The target is a [ribosomal protein bS18]-alanine N-acetyltransferase from Synechococcales, possibly a single domain of it. Its binding site consists of strands bearing aromatic, aliphatic and charged side chains, bordered by loops. The binder, a 94-residue miniprotein, was modelled against this site through two helices and a loop.

Target sequence: MTQTTIRLNQSHVLACLKLDARALNGLWNSDHWERELSDPQRLCVGIAASADDLLAMACGWVVMDELQITLIAVDPEQRRRGLGRTVLKQLLADANNAGVKQAWLDVAEDNLGAQALYSALGFKTIGRRARYYRDGKDALIQSLEMQREVNLT

Starting binder sequence: NNDPLKDPNPRMQREAFVSVAASALQYGQSESEKKLLKAMLHFVTFNGLSRKLWEIFQGFDAVVKAGDKLSAADREKYVKAFQKDFKKVQEAAQ

Folding the sequences together gives this model.
């Protein structure tokens, strides 16, 4: 079943830091998370397990008519429950409601699960960056053209 | 103070650049300024950040943050110079 998404803010800094440690090996430190969650141009969504714990999160910057997705994380023990799809769809929906028409992300060349998810959402590979990640893997640069959605059904 | 090239990792460099680019948008209001900033952001996404590009951005950022302290003619003159330098960066990446 789909879990309810929440908009992340400064009260979630600890929860984000804990999930970052588990899922992304500490990509951002506490100061980075405080800045990420305080900026009105950031869109950060998550699925909470409790007040202090997240199952998944996704973050991006709205820059003009583009969403620059910087982070998508799912608790390693909660994979294959569609949580990554859920937070990413909500992030894209929030960006589209804010006037965004295109989203961008990077994905590791060997992360076939994430690539399959992004392809199912309409992302297409438009570039490649050599040795983009700390472990030396290449990134595929992907984009999604978003159509204006009618949110009234 | 916030030099994104201090971390050699290209993912971290891009993320730092996105942060400062988004901050600069709060000051840059002309179409030529928005266009240049978007082009630099796309270039970093596909090609990475270089010392030369960072220096161009720092000049751009100083101009847009100066606001009314620069005449409109001086602002546009600086933006055209940044565009010319950025074109050299784009051509070198081909």
């Amino acid at each position: 079943m789909t879990q309810t998404t929440i908009r992340l803010n400064q009260s979630h800094v600890l929860a984000c830091l804990k999930l970052d440690a588990r899922a992304l090996n500490g990509l951002w430190n506490s100061d980075h998370w405080e800045r990420e969650l305080s900026d009105p141009q950031r869109l950060c969504v998550g699925i909470a397990a409790s007040a202090d714990d997240l199952l998944a999160m996704a973050c991006g910057w709205v820059v003009m008519d583009e969403l620059q997705i910087t982070l998508i994380a799912v608790d390693p023990e909660q994979r294959r429950r569609g949580l990554g799809r859920t937070v990413l769809k909500q992030l894209l929906a929030d960006a589209n409601n804010a006037g965004v028409k295109q989203a961008w992300l990077d994905v590791a060349e060997d992360n076939l699960g994430a690539q399959a998810l992004y392809s199912a959402l309409g992302f297409k590979t438009i570039g490649r960056r050599a040795r983009y990640y700390r472990d030396g893997k290449d990134a595929l640069i992907q984009s999604l053209e978003m159509q204006r959605e009618v949110n009234l059904t | 103070n916030n030099d994104p090239l201090k971390d050699p990792n290209p993912r971290m460099q891009r993320e730092a650049f996105v942060s400062v680019a988004a901050s600069a948008l709060q000051y840059g209001q002309s179409e030529s300024e928005k266009k240049l900033l978007k082009a630099m952001l796309h270039f970093v996404t596909f090609n990475g950040l270089s010392r030369k590009l960072w220096e161009i951005f720092q000049g751009f950022d100083a101009v847009v943050k100066a606001g009314d302290k620069l005449s409109a003619a001086d602002r546009e003159k600086y933006v055209k110079a940044f565009q010319k330098d950025f074109k050299k960066v784009q051509e070198a990446a081909q």

Each round made one mutation in the parent sequence, meaning the best design up to that point. All structures and outcomes here are model predictions, and experiments might show something different.

## Round 1: Leu41 to Thr

Changing Leu41 to Thr, in the binder's second helix, was computed to be strongly unfavorable. Leucine had rested against Val63 and Gln68 on the target's strands, whereas threonine could not be placed reliably. A shorter, more polar side chain probably covered this patch poorly, and its β-branching may also have strained the helix.

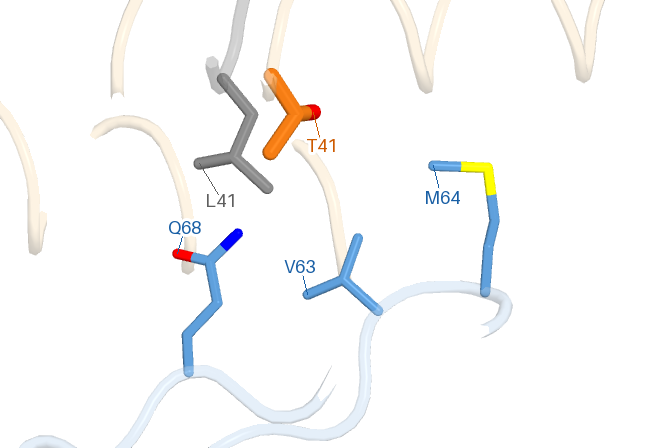
Leu41 to Thr near target Val63, Met64 and Gln68, with the old side chain gray, the new one orange and target residues blue. Each close-up shows one of several predicted models, with close polar atoms joined by dashes; some don't hold up in repeat predictions, and the text doesn't count them.

## Round 2: Val18 to Leu

In the first helix, Val18 to Leu was computed to be neutral and was not kept. Leucine preserved valine's contact with target Trp61 and reached target Gln68 as well. Binder Leu41 lost its own contact with Gln68, however, so the packing may simply have changed hands.

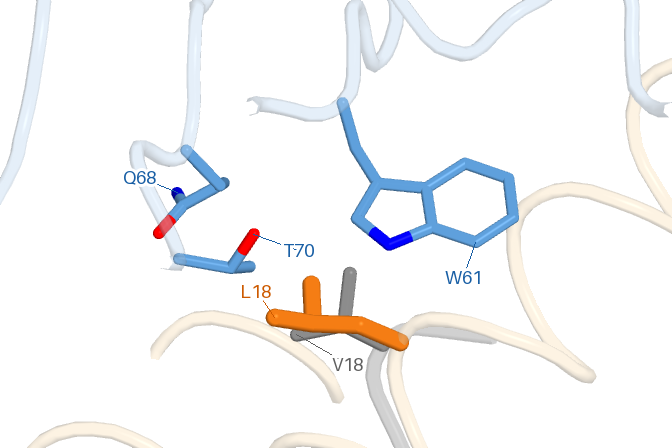
Val18 to Leu beside target Trp61, Gln68 and Thr70.

## Round 3: Asn9 to Glu

The calculation neither favored nor disfavored Asn9 to Glu, in the loop before the first helix. Asparagine had hydrogen-bonded to the backbone of target Tyr132 and leaned on Arg134. Glutamate lay against target Tyr133 and Arg134, forming a salt bridge with the arginine and a hydrogen bond to its backbone. Binder Arg11 gained a backbone hydrogen bond with Tyr132, but binder Asp7 lost its bridge to Arg134, so gains and losses plausibly cancelled.

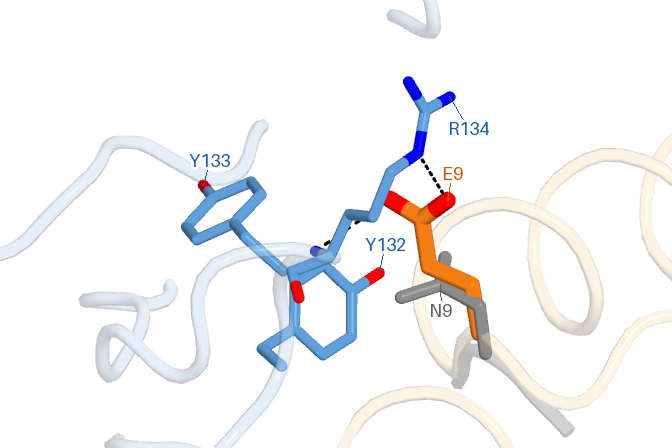
Asn9 to Glu with target Tyr132, Tyr133 and Arg134.

## Round 4: Asn9 to Asp

A shorter acid, Asn9 to Asp, also came out neutral. Aspartate gave up the hydrogen bond to target Tyr132 and paired with target Arg134, again at the expense of binder Asp7. The added charge seemed only to relocate an existing salt bridge.

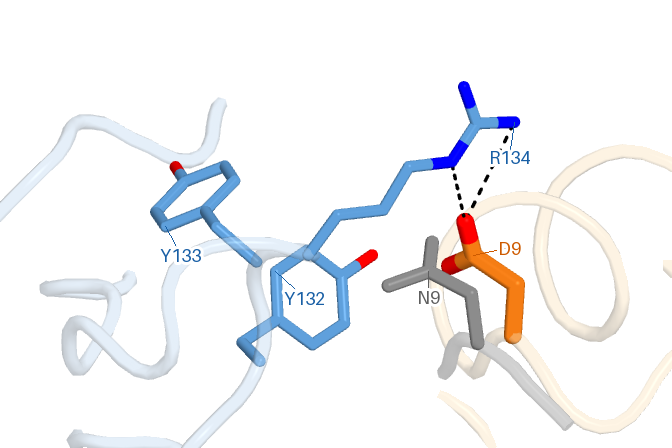
Asn9 to Asp alongside target Tyr132, Tyr133 and Arg134.

## Round 5: Pro10 to Tyr

Pro10 to Tyr, at the start of the first helix, was heavily disfavored by the calculation. Proline had sat against target Tyr132, and the new ring touched both that residue and Arg131. Farther away, binder Lys38 lost its salt bridge to target Glu66, and binder Val44 its backbone hydrogen bond to target Arg129. These distant losses suggested a shift in how the binder sat.

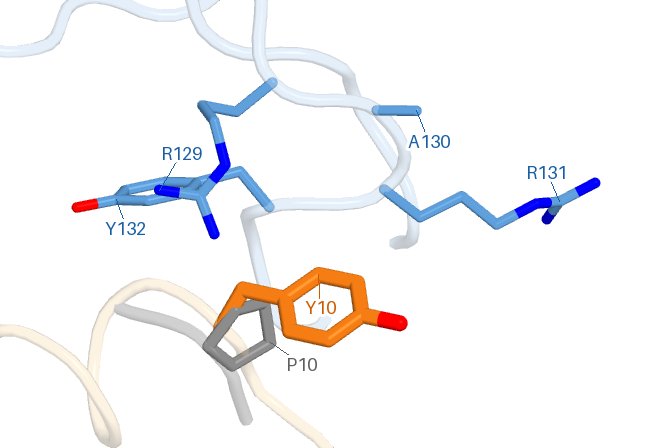
Pro10 to Tyr near target Arg129, Arg131 and Tyr132.

## Round 6: Pro10 to Ile

Mutating Pro10 to Ile was computed to be unfavorable. The contact with target Tyr132 survived, and binder Arg11 gained a backbone hydrogen bond to that residue. Yet the backbones of binder Val44 and Thr45 let go of target Arg129, which may have outweighed the local gain.

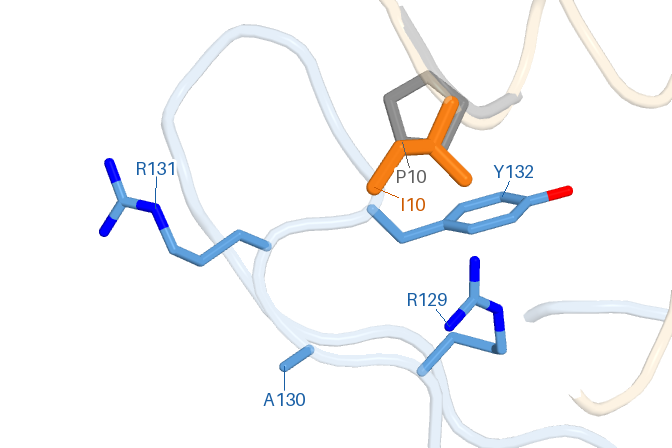
Pro10 to Ile beside target Arg129, Arg131 and Tyr132.

## Round 7: Asn47 to Phe

Asn47 to Phe, in the second helix, made no appreciable difference to the calculation. Both side chains merely grazed target Arg129, so the aromatic ring apparently found little surface to bury.

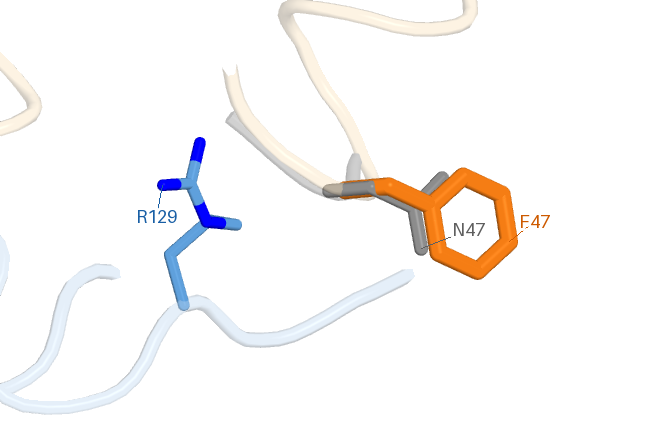
Asn47 to Phe with target Arg129.

## Round 8: Asn9 to Ser

Back in the binder's loop, Asn9 to Ser was computed to be neutral. Serine only brushed target Tyr132 and Arg134 and lacked asparagine's hydrogen bond. A new backbone hydrogen bond between binder Arg11 and Tyr132 may have compensated, or this side chain may have mattered little.

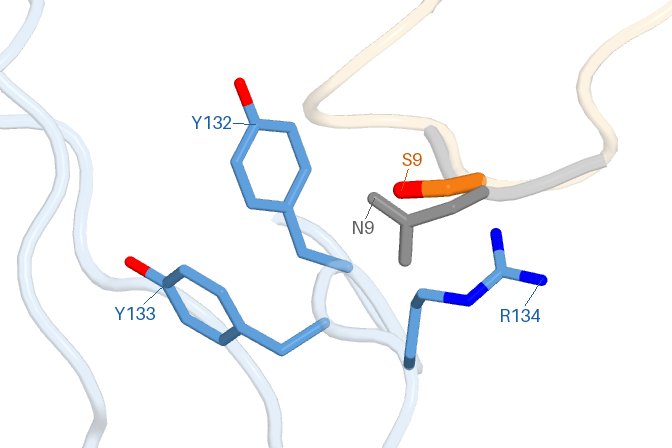
Asn9 to Ser near target Tyr132, Tyr133 and Arg134.

## Round 9: Pro10 to Val

The calculation strongly disfavored Pro10 to Val. Valine still met target Tyr132, but binder Asn9 lost its hydrogen bond to that residue, and binder Asp7 its salt bridge to target Arg134. Every replacement for proline had kept the Tyr132 contact and still fared worse, suggesting that its rigid ring helped set the geometry where loop meets helix.

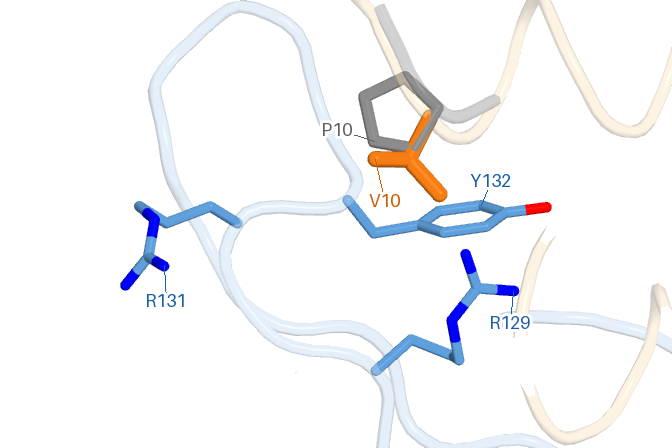
Pro10 to Val alongside target Arg129, Arg131 and Tyr132.

## Round 10: Arg11 to Glu

Arg11 to Glu, a charge reversal in the first helix, was computed to be unfavorable. Arginine had stretched along target Leu27, Tyr132 and Tyr133. Glutamate retained the tyrosines, lost Leu27 and brought a negative charge close to target Asp106, making repulsion a likely cause. Binder Leu41 also parted from target Gln68. The starting design remained the parent sequence.

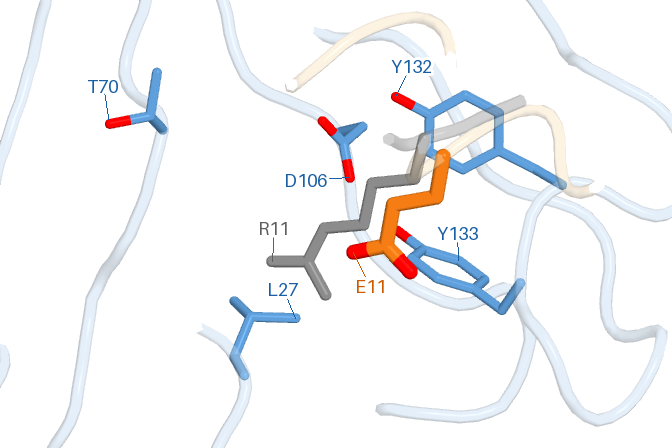
Arg11 to Glu among target Leu27, Asp106, Tyr132 and Tyr133.

## Round 11: Glu15 to Leu

Glu15 to Leu, one turn farther along the helix, was strongly favored by the calculation and entered the parent sequence. Glutamate's hydrogen bond to target Trp28 gave way to packing against target Leu27 and Thr70. Binder Met12 also settled onto Leu27, and binder Arg11 formed a salt bridge with target Asp106. Removing the acid probably spared the cost of burying a charge and freed Arg11 to pair with the target.

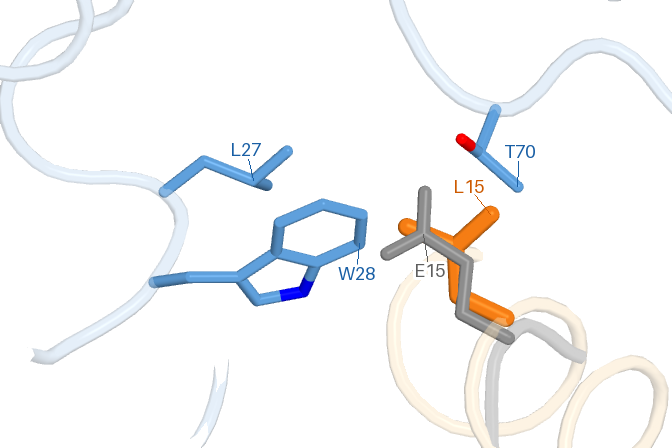
Glu15 to Leu with target Leu27, Trp28 and Thr70.

## Round 12: Leu25 to Met

Later in the first helix, Leu25 to Met was computed to be neutral relative to the new parent sequence. Leucine had covered target Val63 and Met64, whereas methionine kept only Met64. A new contact between binder Gln26 and target Gln41 possibly offset the loss.

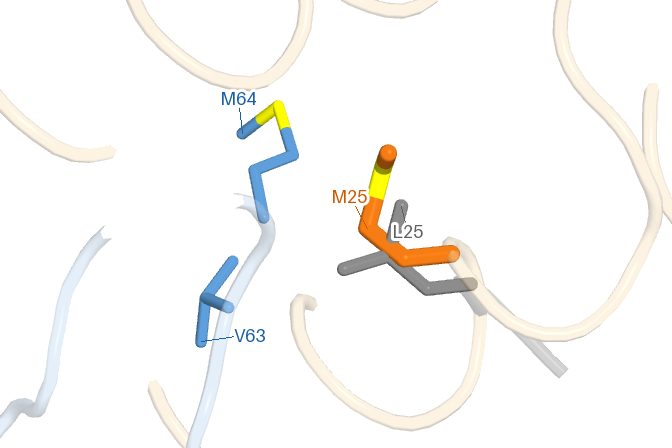
Leu25 to Met beside target Val63 and Met64.

## Round 13: Leu25 to Ser

Changing Leu25 to Ser was computed to be favorable, and the mutation was carried forward. Serine gave up leucine's packing, scarcely reaching target Gln41, Val63 or Met64, and binder Lys38 lost its salt bridge to target Glu66. In exchange, binder Gln26 met target Gln41 and binder Thr45 met target Ile141. A smaller residue may have let the helices settle differently, although the contacts alone did not clearly explain the gain.

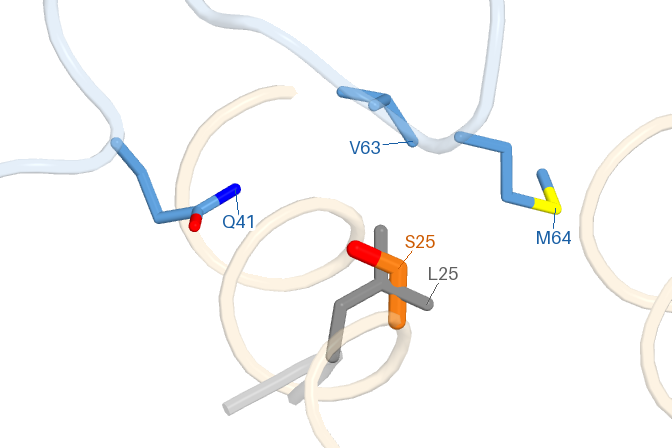
Leu25 to Ser near target Gln41, Val63 and Met64.

## Round 14: Lys38 to Leu

The calculation was indifferent to Lys38 to Leu, in the second helix, so lysine stayed. Leucine maintained the contact with target Met64 but could not form the salt bridge to target Asp65, while binder Ser25 gained contact with Met64. Either the bridge contributed little or the added packing may have replaced it.

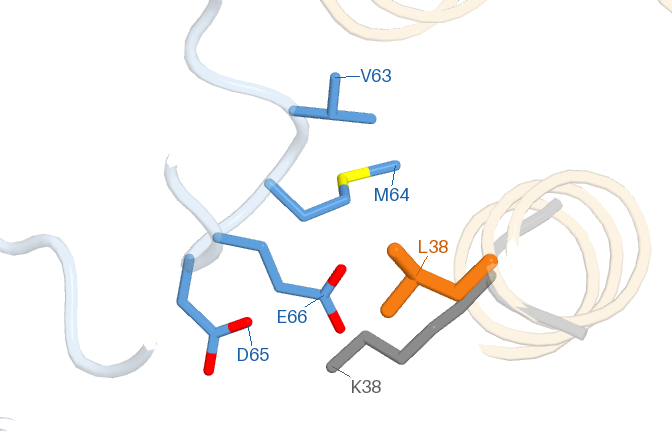
Lys38 to Leu alongside target Met64, Asp65 and Glu66.

## Round 15: Leu15 to His

Leu15 to His was computed to be neutral, leaving leucine in the parent sequence. Histidine exchanged target Leu27 for Trp28, stayed against Thr70, and hydrogen-bonded to Trp28 and the Thr70 backbone. Binder Arg11 and Met12 gained contacts with target Leu27 and Trp28 respectively, and binder Arg14 bonded to the backbone of target Ile69. Against this, Arg11 lost hydrogen bonds to target Thr70 and Tyr132, and Arg14 its bond to Tyr132. Since histidine matched leucine, removing the negative charge probably mattered more here than adding a purely nonpolar side chain.

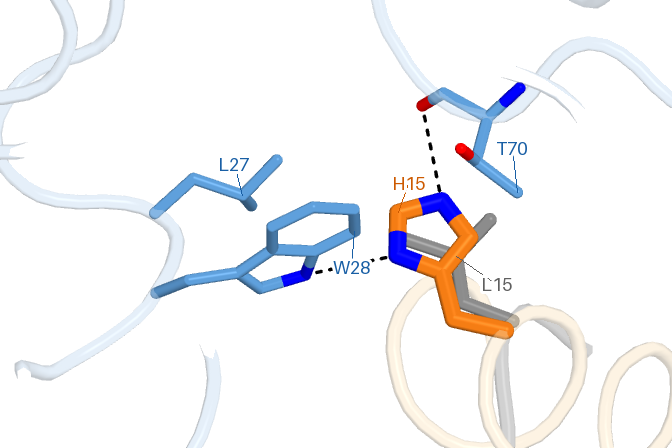
Leu15 to His with target Leu27, Trp28 and Thr70.

## The resulting design and its lessons

The best design combined Glu15 to Leu with Leu25 to Ser, and the calculation strongly favored it over the start. Its interface was predicted with confidence.

Final binder sequence: NNDPLKDPNPRMQRLAFVSVAASASQYGQSESEKKLLKAMLHFVTFNGLSRKLWEIFQGFDAVVKAGDKLSAADREKYVKAFQKDFKKVQEAAQ

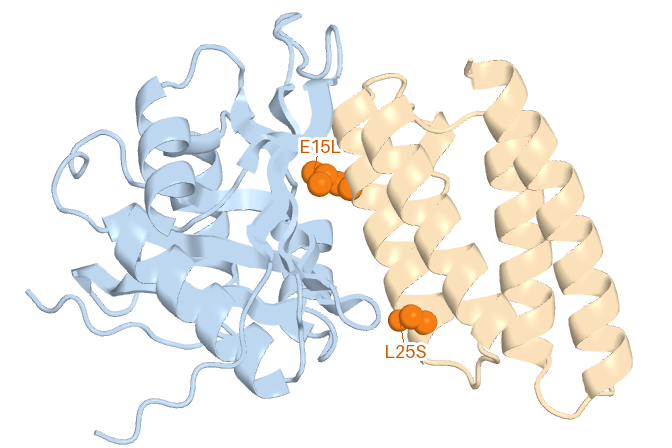
The whole final complex, with the target pale blue, the binder pale orange and the side chains that differ from the start as orange spheres.

In the binder's first helix, the predictions favored proline at position 10, against target Tyr132, and arginine at position 11, which joined binder Arg14 in pairing with target Asp106. Position 15 did best with leucine or histidine beside target Thr70, and position 25 with a small serine in place of leucine or methionine. Either valine or leucine served at position 18, against target Trp61.

In the second helix, the predictions favored keeping Leu41 over target Val63 and Gln68. Binder His42, Thr45 and Phe46 gathered around target Trp104, and the backbones of Val44 and Thr45 held target Arg129, although these binder positions were never varied.

Binder positions 9, 38 and 47 tolerated the substitutions tried without benefiting from them. The changes to avoid, according to the predictions, were replacing Pro10, shortening Leu41 to a polar threonine, and placing an acid at position 11 or 15, in the stretch of helix that faced the target's Asp106.